A minibinder against a Knr4/Smi1-like protein from Hahella chejuensis

A tryptophan, carried on a helix and neighboured by aliphatic and acidic side chains, was the landmark of this site on the Knr4/Smi1-like domain-containing protein of Hahella chejuensis. The structures and binding outcomes described here all came from a structure prediction model, and none was measured.

Target sequence: MAALRVMEKIDRLAQQYDAQRHVHLNSAPPPTPESVAKIEEHFGCALPKSHIRFCEKSAHYGDWLASIGPDFESPNHIININRLWREEVEENERIPPNLLIINVGYDEDLDCIDMETFDEATGEYLITYWAYDVPPEESDLSGSFFDYMAKQVRGW

Starting binder, 94 residues: KTRREVAKKMYEKNMEQLDKELKEASEEEREVVDEMIEEMEEVAEDGKLSKEEMVKKAFEILNENRDKISPKIRELLGGIFKYMISAAILKRKQ

Modelled complex:
Amino acid sequence: MAALRVMEKIDRLAQQYDAQRHVHLNSAPPPTPESVAKIEEHFGCALPKSHIRFCEKSAHYGDWLASIGPDFESPNHIININRLWREEVEENERIPPNLLIINVGYDEDLDCIDMETFDEATGEYLITYWAYDVPPEESDLSGSFFDYMAKQVRGW
Amino acid sequence: KTRREVAKKMYEKNMEQLDKELKEASEEEREVVDEMIEEMEEVAEDGKLSKEEMVKKAFEILNENRDKISPKIRELLGGIFKYMISAAILKRKQ
């Protein structure tokens, strides 16, 4: 019952998110079991089930989130974004290696899963951001992908 | 490369692909895209708009023209507009 209620909350959030979007800026395809498996193998960690479910249920998730679909050549794909921002940046400007980018913000803030914070009881990670001019200890935190994404929907 | 240079590179990749798509587009579609970019330049250069206001105006421009341009061109313009907003925000911090 609890797992079904969490997924129902994700589905409603995805519907609300899609209702706010009139234009499909990024044509990110829905995730498939195969695309998720390749992404998880690449990063060496599981994506939150709430994250995957949101992207399965939102037609327009790519307007905000990096793609987790089979479009591996897209510049908006999560693997390519993380390669670009982690590997092509000078060492003194690199984000910590435990942060996995899920969104590049309009002010170049990087919203990230903190891969070191996996909570086995919930299957969730902390979500934080990495920004110019903000010390990491001052970063806003969300206790789950749902809480993170609900903030984005509310602030729209 | 700095993070700012990486963001500019993503913008340049989107611009390169847009140029390719526009070569195959109609003259009418090219004119619409030119007008959309000009309108977004005015939004970014306004100086009085918050980040959130600029994002919403960018979506309005894309939405108003969604049936006049291909889905691929809409996607590329979204990425271009994102960079224009971030550049405007960072310029204000200088």

In the starting complex, the binder's first helix lay across that tryptophan, target Trp85, and the adjacent Leu84. Its third and fourth helices covered a second area that included target Leu25, Tyr106 and Trp156. Each variant was made from the running best and compared with it.

1. According to the model, mutating Lys13 to Gln in the first helix likely enhanced binding. The lysine had made no lasting contact, whereas the glutamine rested against target Pro75 and hydrogen-bonded to target Asn80. A neutral amide can both donate and accept hydrogen bonds, which plausibly suited this uncharged pair. The variant became the running best.

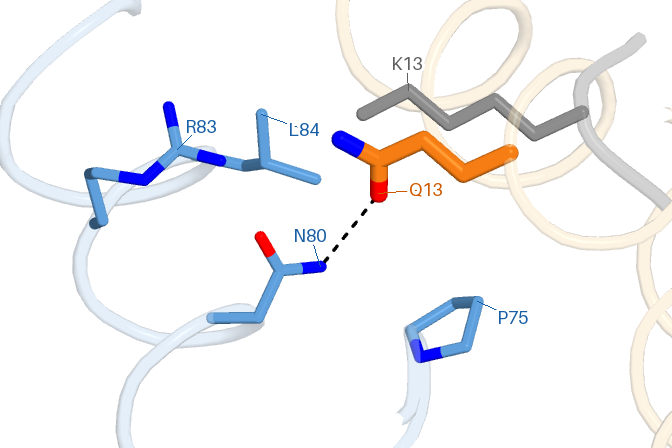
Lys13 to Gln near target Pro75, Asn80, Arg83 and Leu84, with the old side chain gray, the new one orange and target residues blue. These views use one predicted model apiece and draw its polar contacts as dashes; the discussion ignores those that don't recur across predictions.

2. When Glu75 was changed to Met in the fourth helix, the running best was predicted to remain the better binder. The glutamate had lain against target Ser27 and hydrogen-bonded to target Ser74, while methionine only grazed Ser27. That hydrogen bond was apparently worth the glutamate's proximity to the like charge of target Asp71, although first-helix contacts also disappeared.

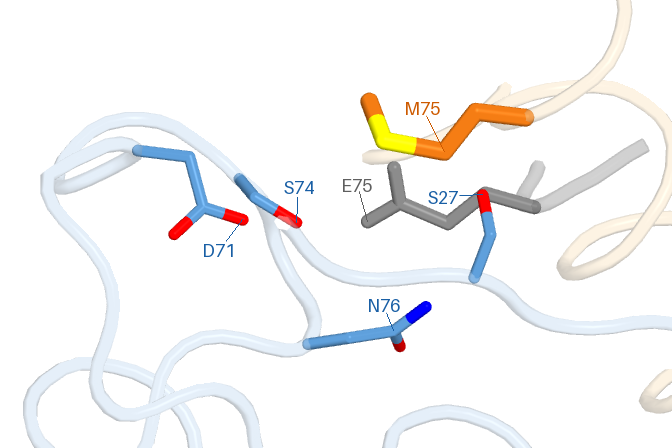
Glu75 to Met, with target Ser27, Asp71, Ser74 and Asn76.

3. Lys82 to Leu, also in the fourth helix, probably left the binder holding the target far less tightly. The lysine had lain along target Tyr106 and hydrogen-bonded to the backbone of target Val104. With leucine, the model could not place the binder reliably. A shorter side chain with no donor could not have made that bond, which may explain the loss.

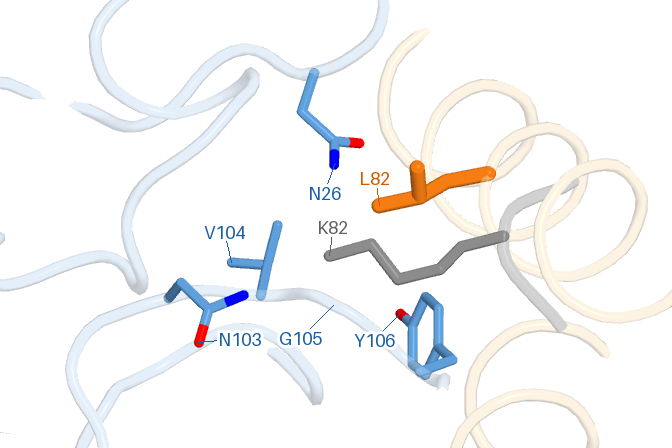
Lys82 to Leu, with target Asn103, Val104, Gly105 and Tyr106.

4. The Met10 to Glu variant was set against the running best, and its computed binding was inferior. From the first helix, methionine had touched target Ile81 and Leu84. Glutamate kept Leu84 and hydrogen-bonded to target Trp85, but gave up Ile81, and binder Gln13 and Gln17 lost their hydrogen bonds. A charge seemed ill suited to this hydrophobic patch.

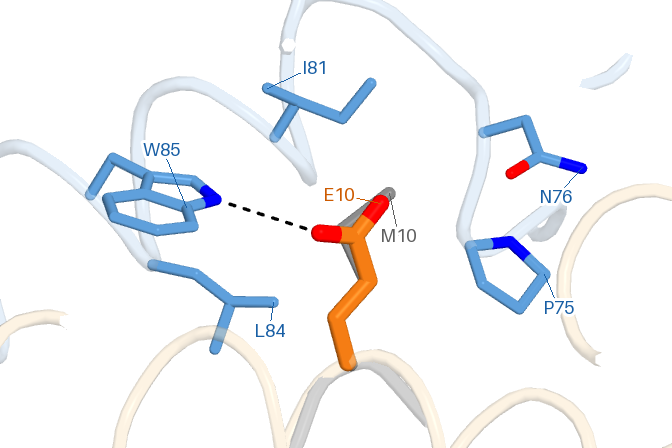
Met10 to Glu, with target Ile81, Leu84 and Trp85.

5. With Lys9 to Tyr and Lys82 to Leu together, the binder was expected to bind much less tightly. No dependable arrangement of the complex emerged. Lys9, in the first helix, had touched target Leu84 and formed a salt bridge with target Glu88, despite lying near target Arg83. Because Leu82 alone had given the same result, the tyrosine could not be judged.

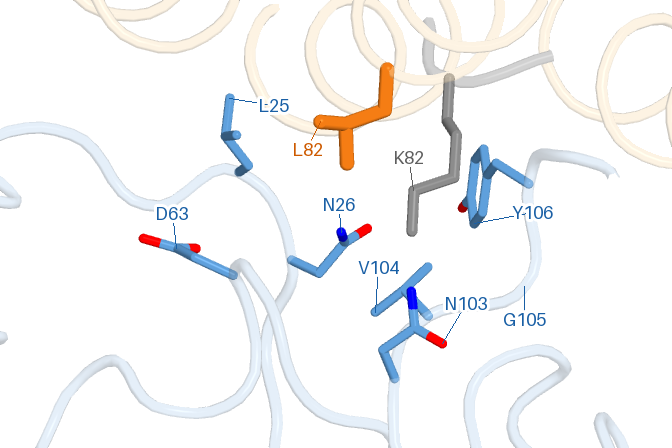
Lys82 to Leu, with target Asp63, Val104, Gly105 and Tyr106.

6. For this binder, Leu62 to Asp in the third helix and Gly79 to Glu in the fourth hindered predicted binding severely. The original residues had only brushed target Leu25 and Asn76, respectively, and the variant's position on the target was uncertain. Adding negative charge against an acid-rich site may have been costly, but the two mutations were not separated.

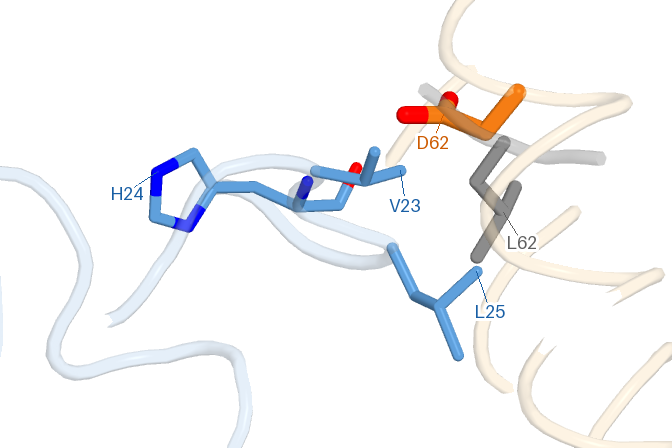
Leu62 to Asp, with target Val23, His24 and Leu25.

7. By the model's account, Asn14 to Val likely diminished binding greatly. This first-helix asparagine had met target Pro75 and hydrogen-bonded to target Asn76, and the valine variant yielded no trustworthy complex. Valine lacks a polar group and is less comfortable in a helix, so either property may have mattered.

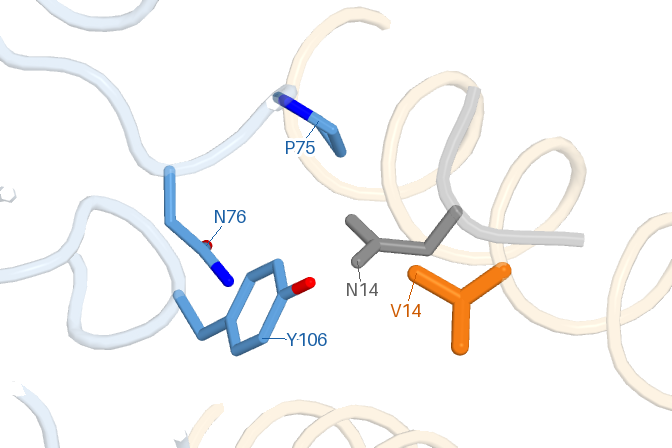
Asn14 to Val, with target Pro75, Asn76 and Tyr106.

8. With Thr2 changed to Ser in the N-terminal loop, the running best stayed ahead in predicted binding. Threonine had made only glancing contact with target Glu90 and Glu93, whereas serine touched target Val89 and hydrogen-bonded to Glu93. However, binder Lys1 lost its salt bridge and backbone bond to target Glu88, and binder Arg3 its backbone bond to Glu93. The local gain seemed to come at the neighbours' expense.

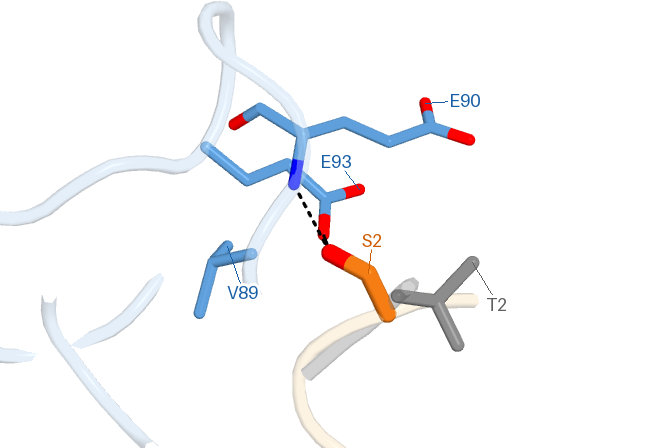
Thr2 to Ser, with target Val89, Glu90 and Glu93.

9. Arg3 to His, at the start of the first helix, probably made the binder hold the target far more tightly. Arginine had leaned on target Tyr132. Histidine kept the backbone bond to target Glu93, nestled against target Trp85 and Leu110, and hydrogen-bonded to Trp85 and the backbone of target Glu108. Binder Met10 also gained contact with Trp85. A compact polar ring appeared to fit this recess better than a long cation, and the variant became the running best.

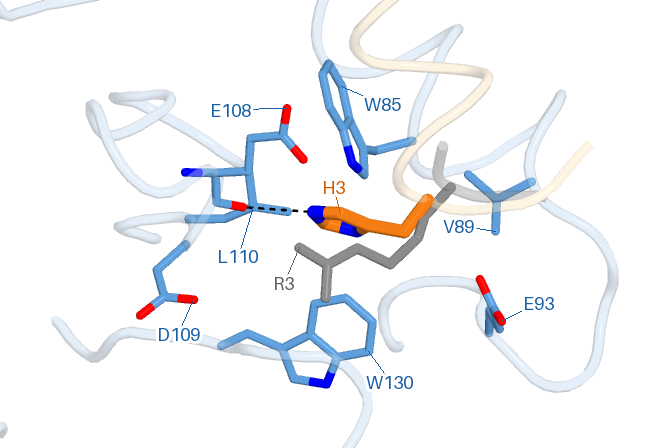
Arg3 to His, with target Trp85, Glu93, Glu108 and Leu110.

10. The variant combining Ala7 to Met with Phe59 to Leu was compared with the running best, and its modelled binding was far inferior. In the first helix, residue 7 kept target Trp85 but exchanged Glu108 for Val104. In the third, residue 59 left target Asp63 and Trp156 for His24 and Leu25. Binder Lys1 and His3 lost backbone bonds, suggesting a shifted fit, which either change in size could have caused.

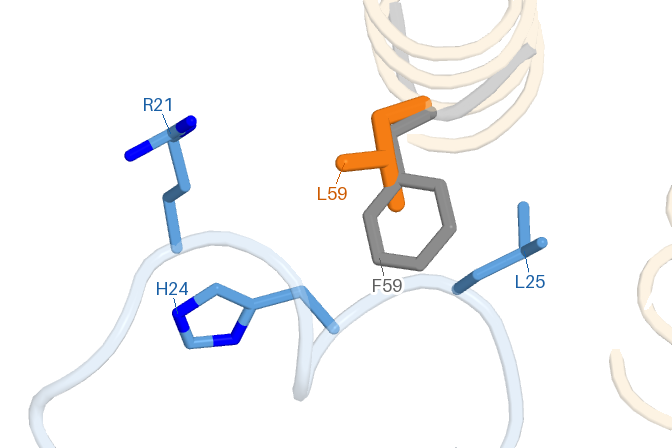
Phe59 to Leu, with target Arg21, His24 and Leu25 and the old binder laid onto the new pose.

11. With Val6 to Met, the binder was expected to bind far less tightly. This first-helix valine had sat among target Leu84, Trp85, Glu88 and Val89, and the model found no convincing placement once it was replaced. Both side chains are hydrophobic, so the likelier difficulty was methionine's length in a snug space.

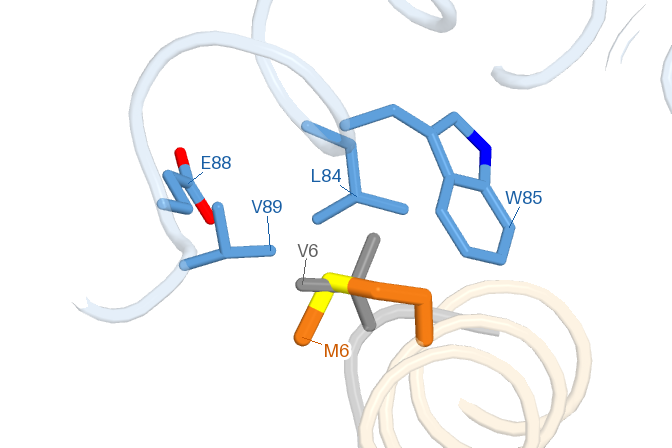
Val6 to Met, with target Leu84, Trp85, Glu88 and Val89.

12. Gln17 to Met, further along the first helix, hindered binding in the prediction. Both residues touched target Pro75, but only glutamine hydrogen-bonded to the backbone of target Glu73. The salt bridge from binder Lys72 to target Asp71 vanished too. Nonpolar contact alone appeared insufficient here.

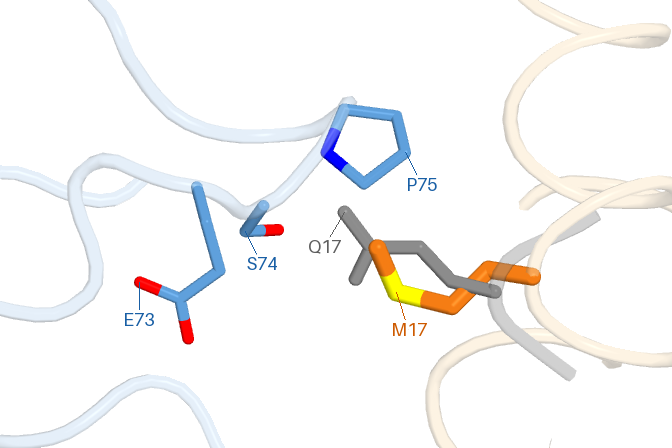
Gln17 to Met, with target Glu73, Ser74 and Pro75.

13. The model indicated that Lys1 to Asn together with Lys51 to Arg likely diminished binding sharply. At the N-terminus, asparagine still bonded to the backbone of target Glu88 and Glu90 but lost the salt bridge to Glu88. In the third helix, arginine preserved lysine's contact with target Tyr106 and salt bridge to Asp107. Binder His3 lost its bond to target Glu108. These changes pointed toward position 1, without isolating it.

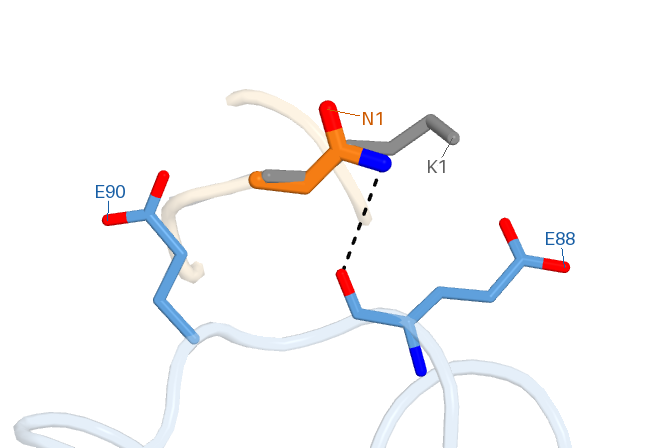
Lys1 to Asn, with target Glu88 and Glu90.

14. When Arg74 to Glu and Ile85 to Val were made in the fourth helix, the running best remained much the better binder in the model. Arginine's salt bridge to target Asp63 gave way to a meeting of negative charges, while valine still touched target Tyr106, as isoleucine had. Repulsion was the more evident explanation, though neither mutation was tried alone.

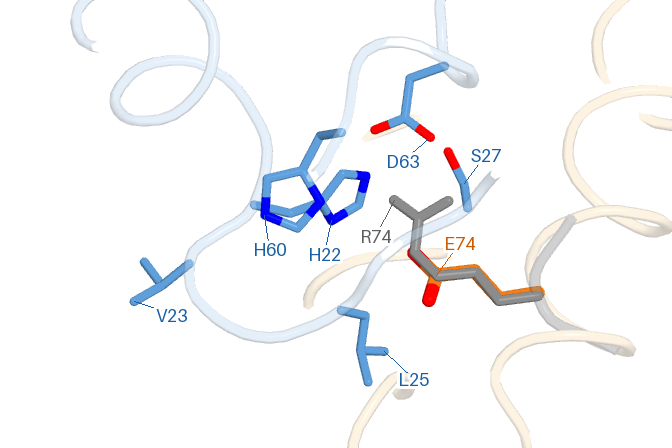
Arg74 to Glu, with target Leu25, Ser27 and Asp63.

15. Lys1 to Glu with His3 to Gln probably left the binder attached far less tightly. Glutamate placed a like charge beside target Glu88, where lysine had formed a salt bridge. Glutamine touched target Trp85 and Tyr132 but lacked histidine's contact with Leu110 and its hydrogen bonds to Trp85 and the Glu108 backbone. Both mutations could have contributed.

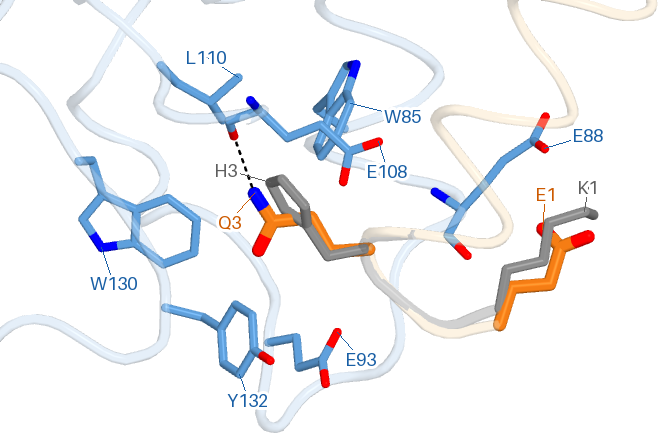
His3 to Gln and Lys1 to Glu, with target Trp85, Glu88, Glu108, Leu110 and Tyr132.

16. The Lys72 to Thr variant was set against the running best, and its predicted binding was far inferior. From the fourth helix, lysine had formed a salt bridge with target Asp71, whereas the short, neutral threonine made no persistent contact. Binder Gln17 also lost its bond to target Glu73, suggesting that these interactions supported each other.

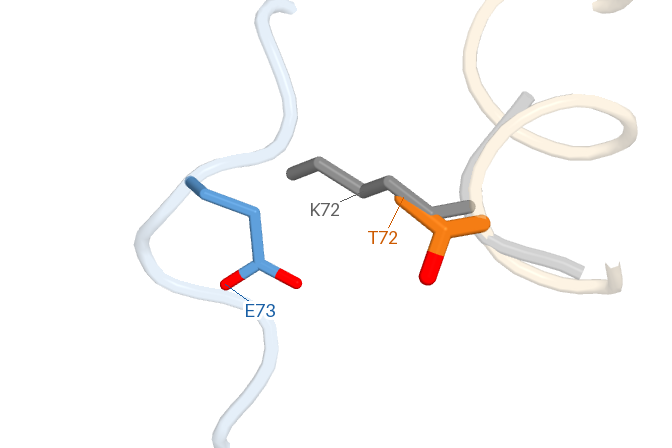
Lys72 to Thr, with target Glu73 and the old binder laid onto the new pose.

17. With Gln17 to Asn, the binder was expected to bind much less tightly. Asparagine kept target Pro75 but, as with methionine, the bond to the target Glu73 backbone and the salt bridge from binder Lys72 were lost. The position seemed to need both an amide and glutamine's reach. The contacts did not explain why asparagine fared so much worse.

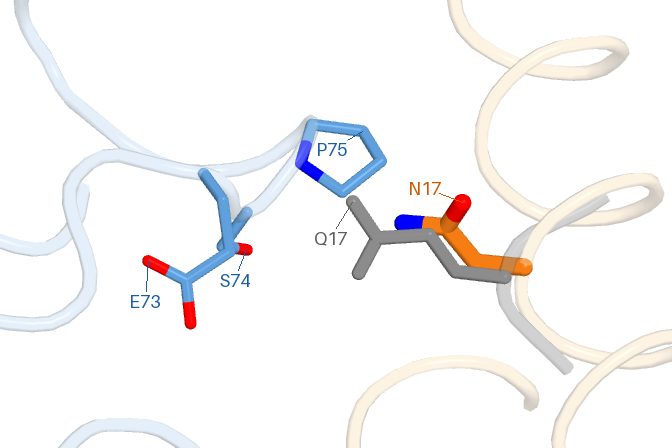
Gln17 to Asn, with target Glu73, Ser74 and Pro75.

18. For this binder, Lys82 to Arg with Ile89 to Val, both in the fourth helix, helped predicted binding. Arginine retained lysine's contact with target Tyr106 and bond to the Val104 backbone, and added a bond to the backbone of target Asp63. Residue 89 only skimmed Tyr106 before and after. Arginine's wider spread of donors was the plausible cause, consistent with the leucine result, though it was not tested alone. The variant became the running best.

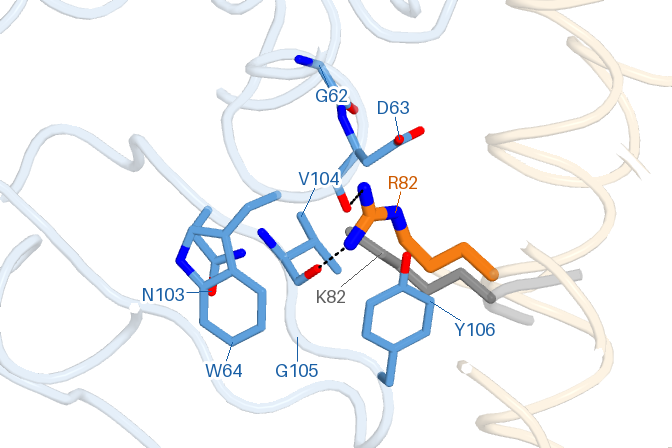
Lys82 to Arg, with target Asp63, Val104, Gly105 and Tyr106.

The best design overall carried Arg3 to His, Lys13 to Gln, Lys82 to Arg and Ile89 to Val. It was predicted to bind far better than the starting design, with a confidently modelled interface.

Final binder: KTHREVAKKMYEQNMEQLDKELKEASEEEREVVDEMIEEMEEVAEDGKLSKEEMVKKAFEILNENRDKISPKIRELLGGIFRYMISAAVLKRKQ

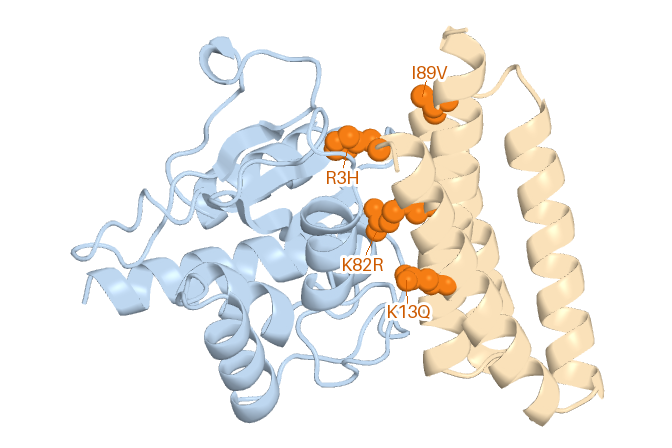
The whole final complex, with the target pale blue, the binder pale orange and the side chains that differ from the start as orange spheres.

The predictions favored a first helix fitted closely around target Trp85, with histidine at binder position 3, a compact valine at 6 and a hydrophobic methionine at 10. Along the target loop around Pro75 and at nearby Asn80, they favored amides of the appropriate length: binder Gln13, Asn14 and Gln17. Binder position 82 appeared to need a long, basic hydrogen-bond donor to reach the target backbone at Val104, and Glu75 was preferred to methionine beside target Ser74.

They also favored positive charges facing the target's acids, most clearly binder Lys72 at target Asp71. The evidence for binder Lys1 at Glu88 and Arg74 at Asp63, and for keeping binder Ala7 and Phe59, came from paired mutations and was less certain. The changes to avoid, on these predictions, were new acids against the site, extra length at binder position 6, and hydrophobic or shorter replacements for side chains that reached a hydrogen-bond or salt-bridge partner.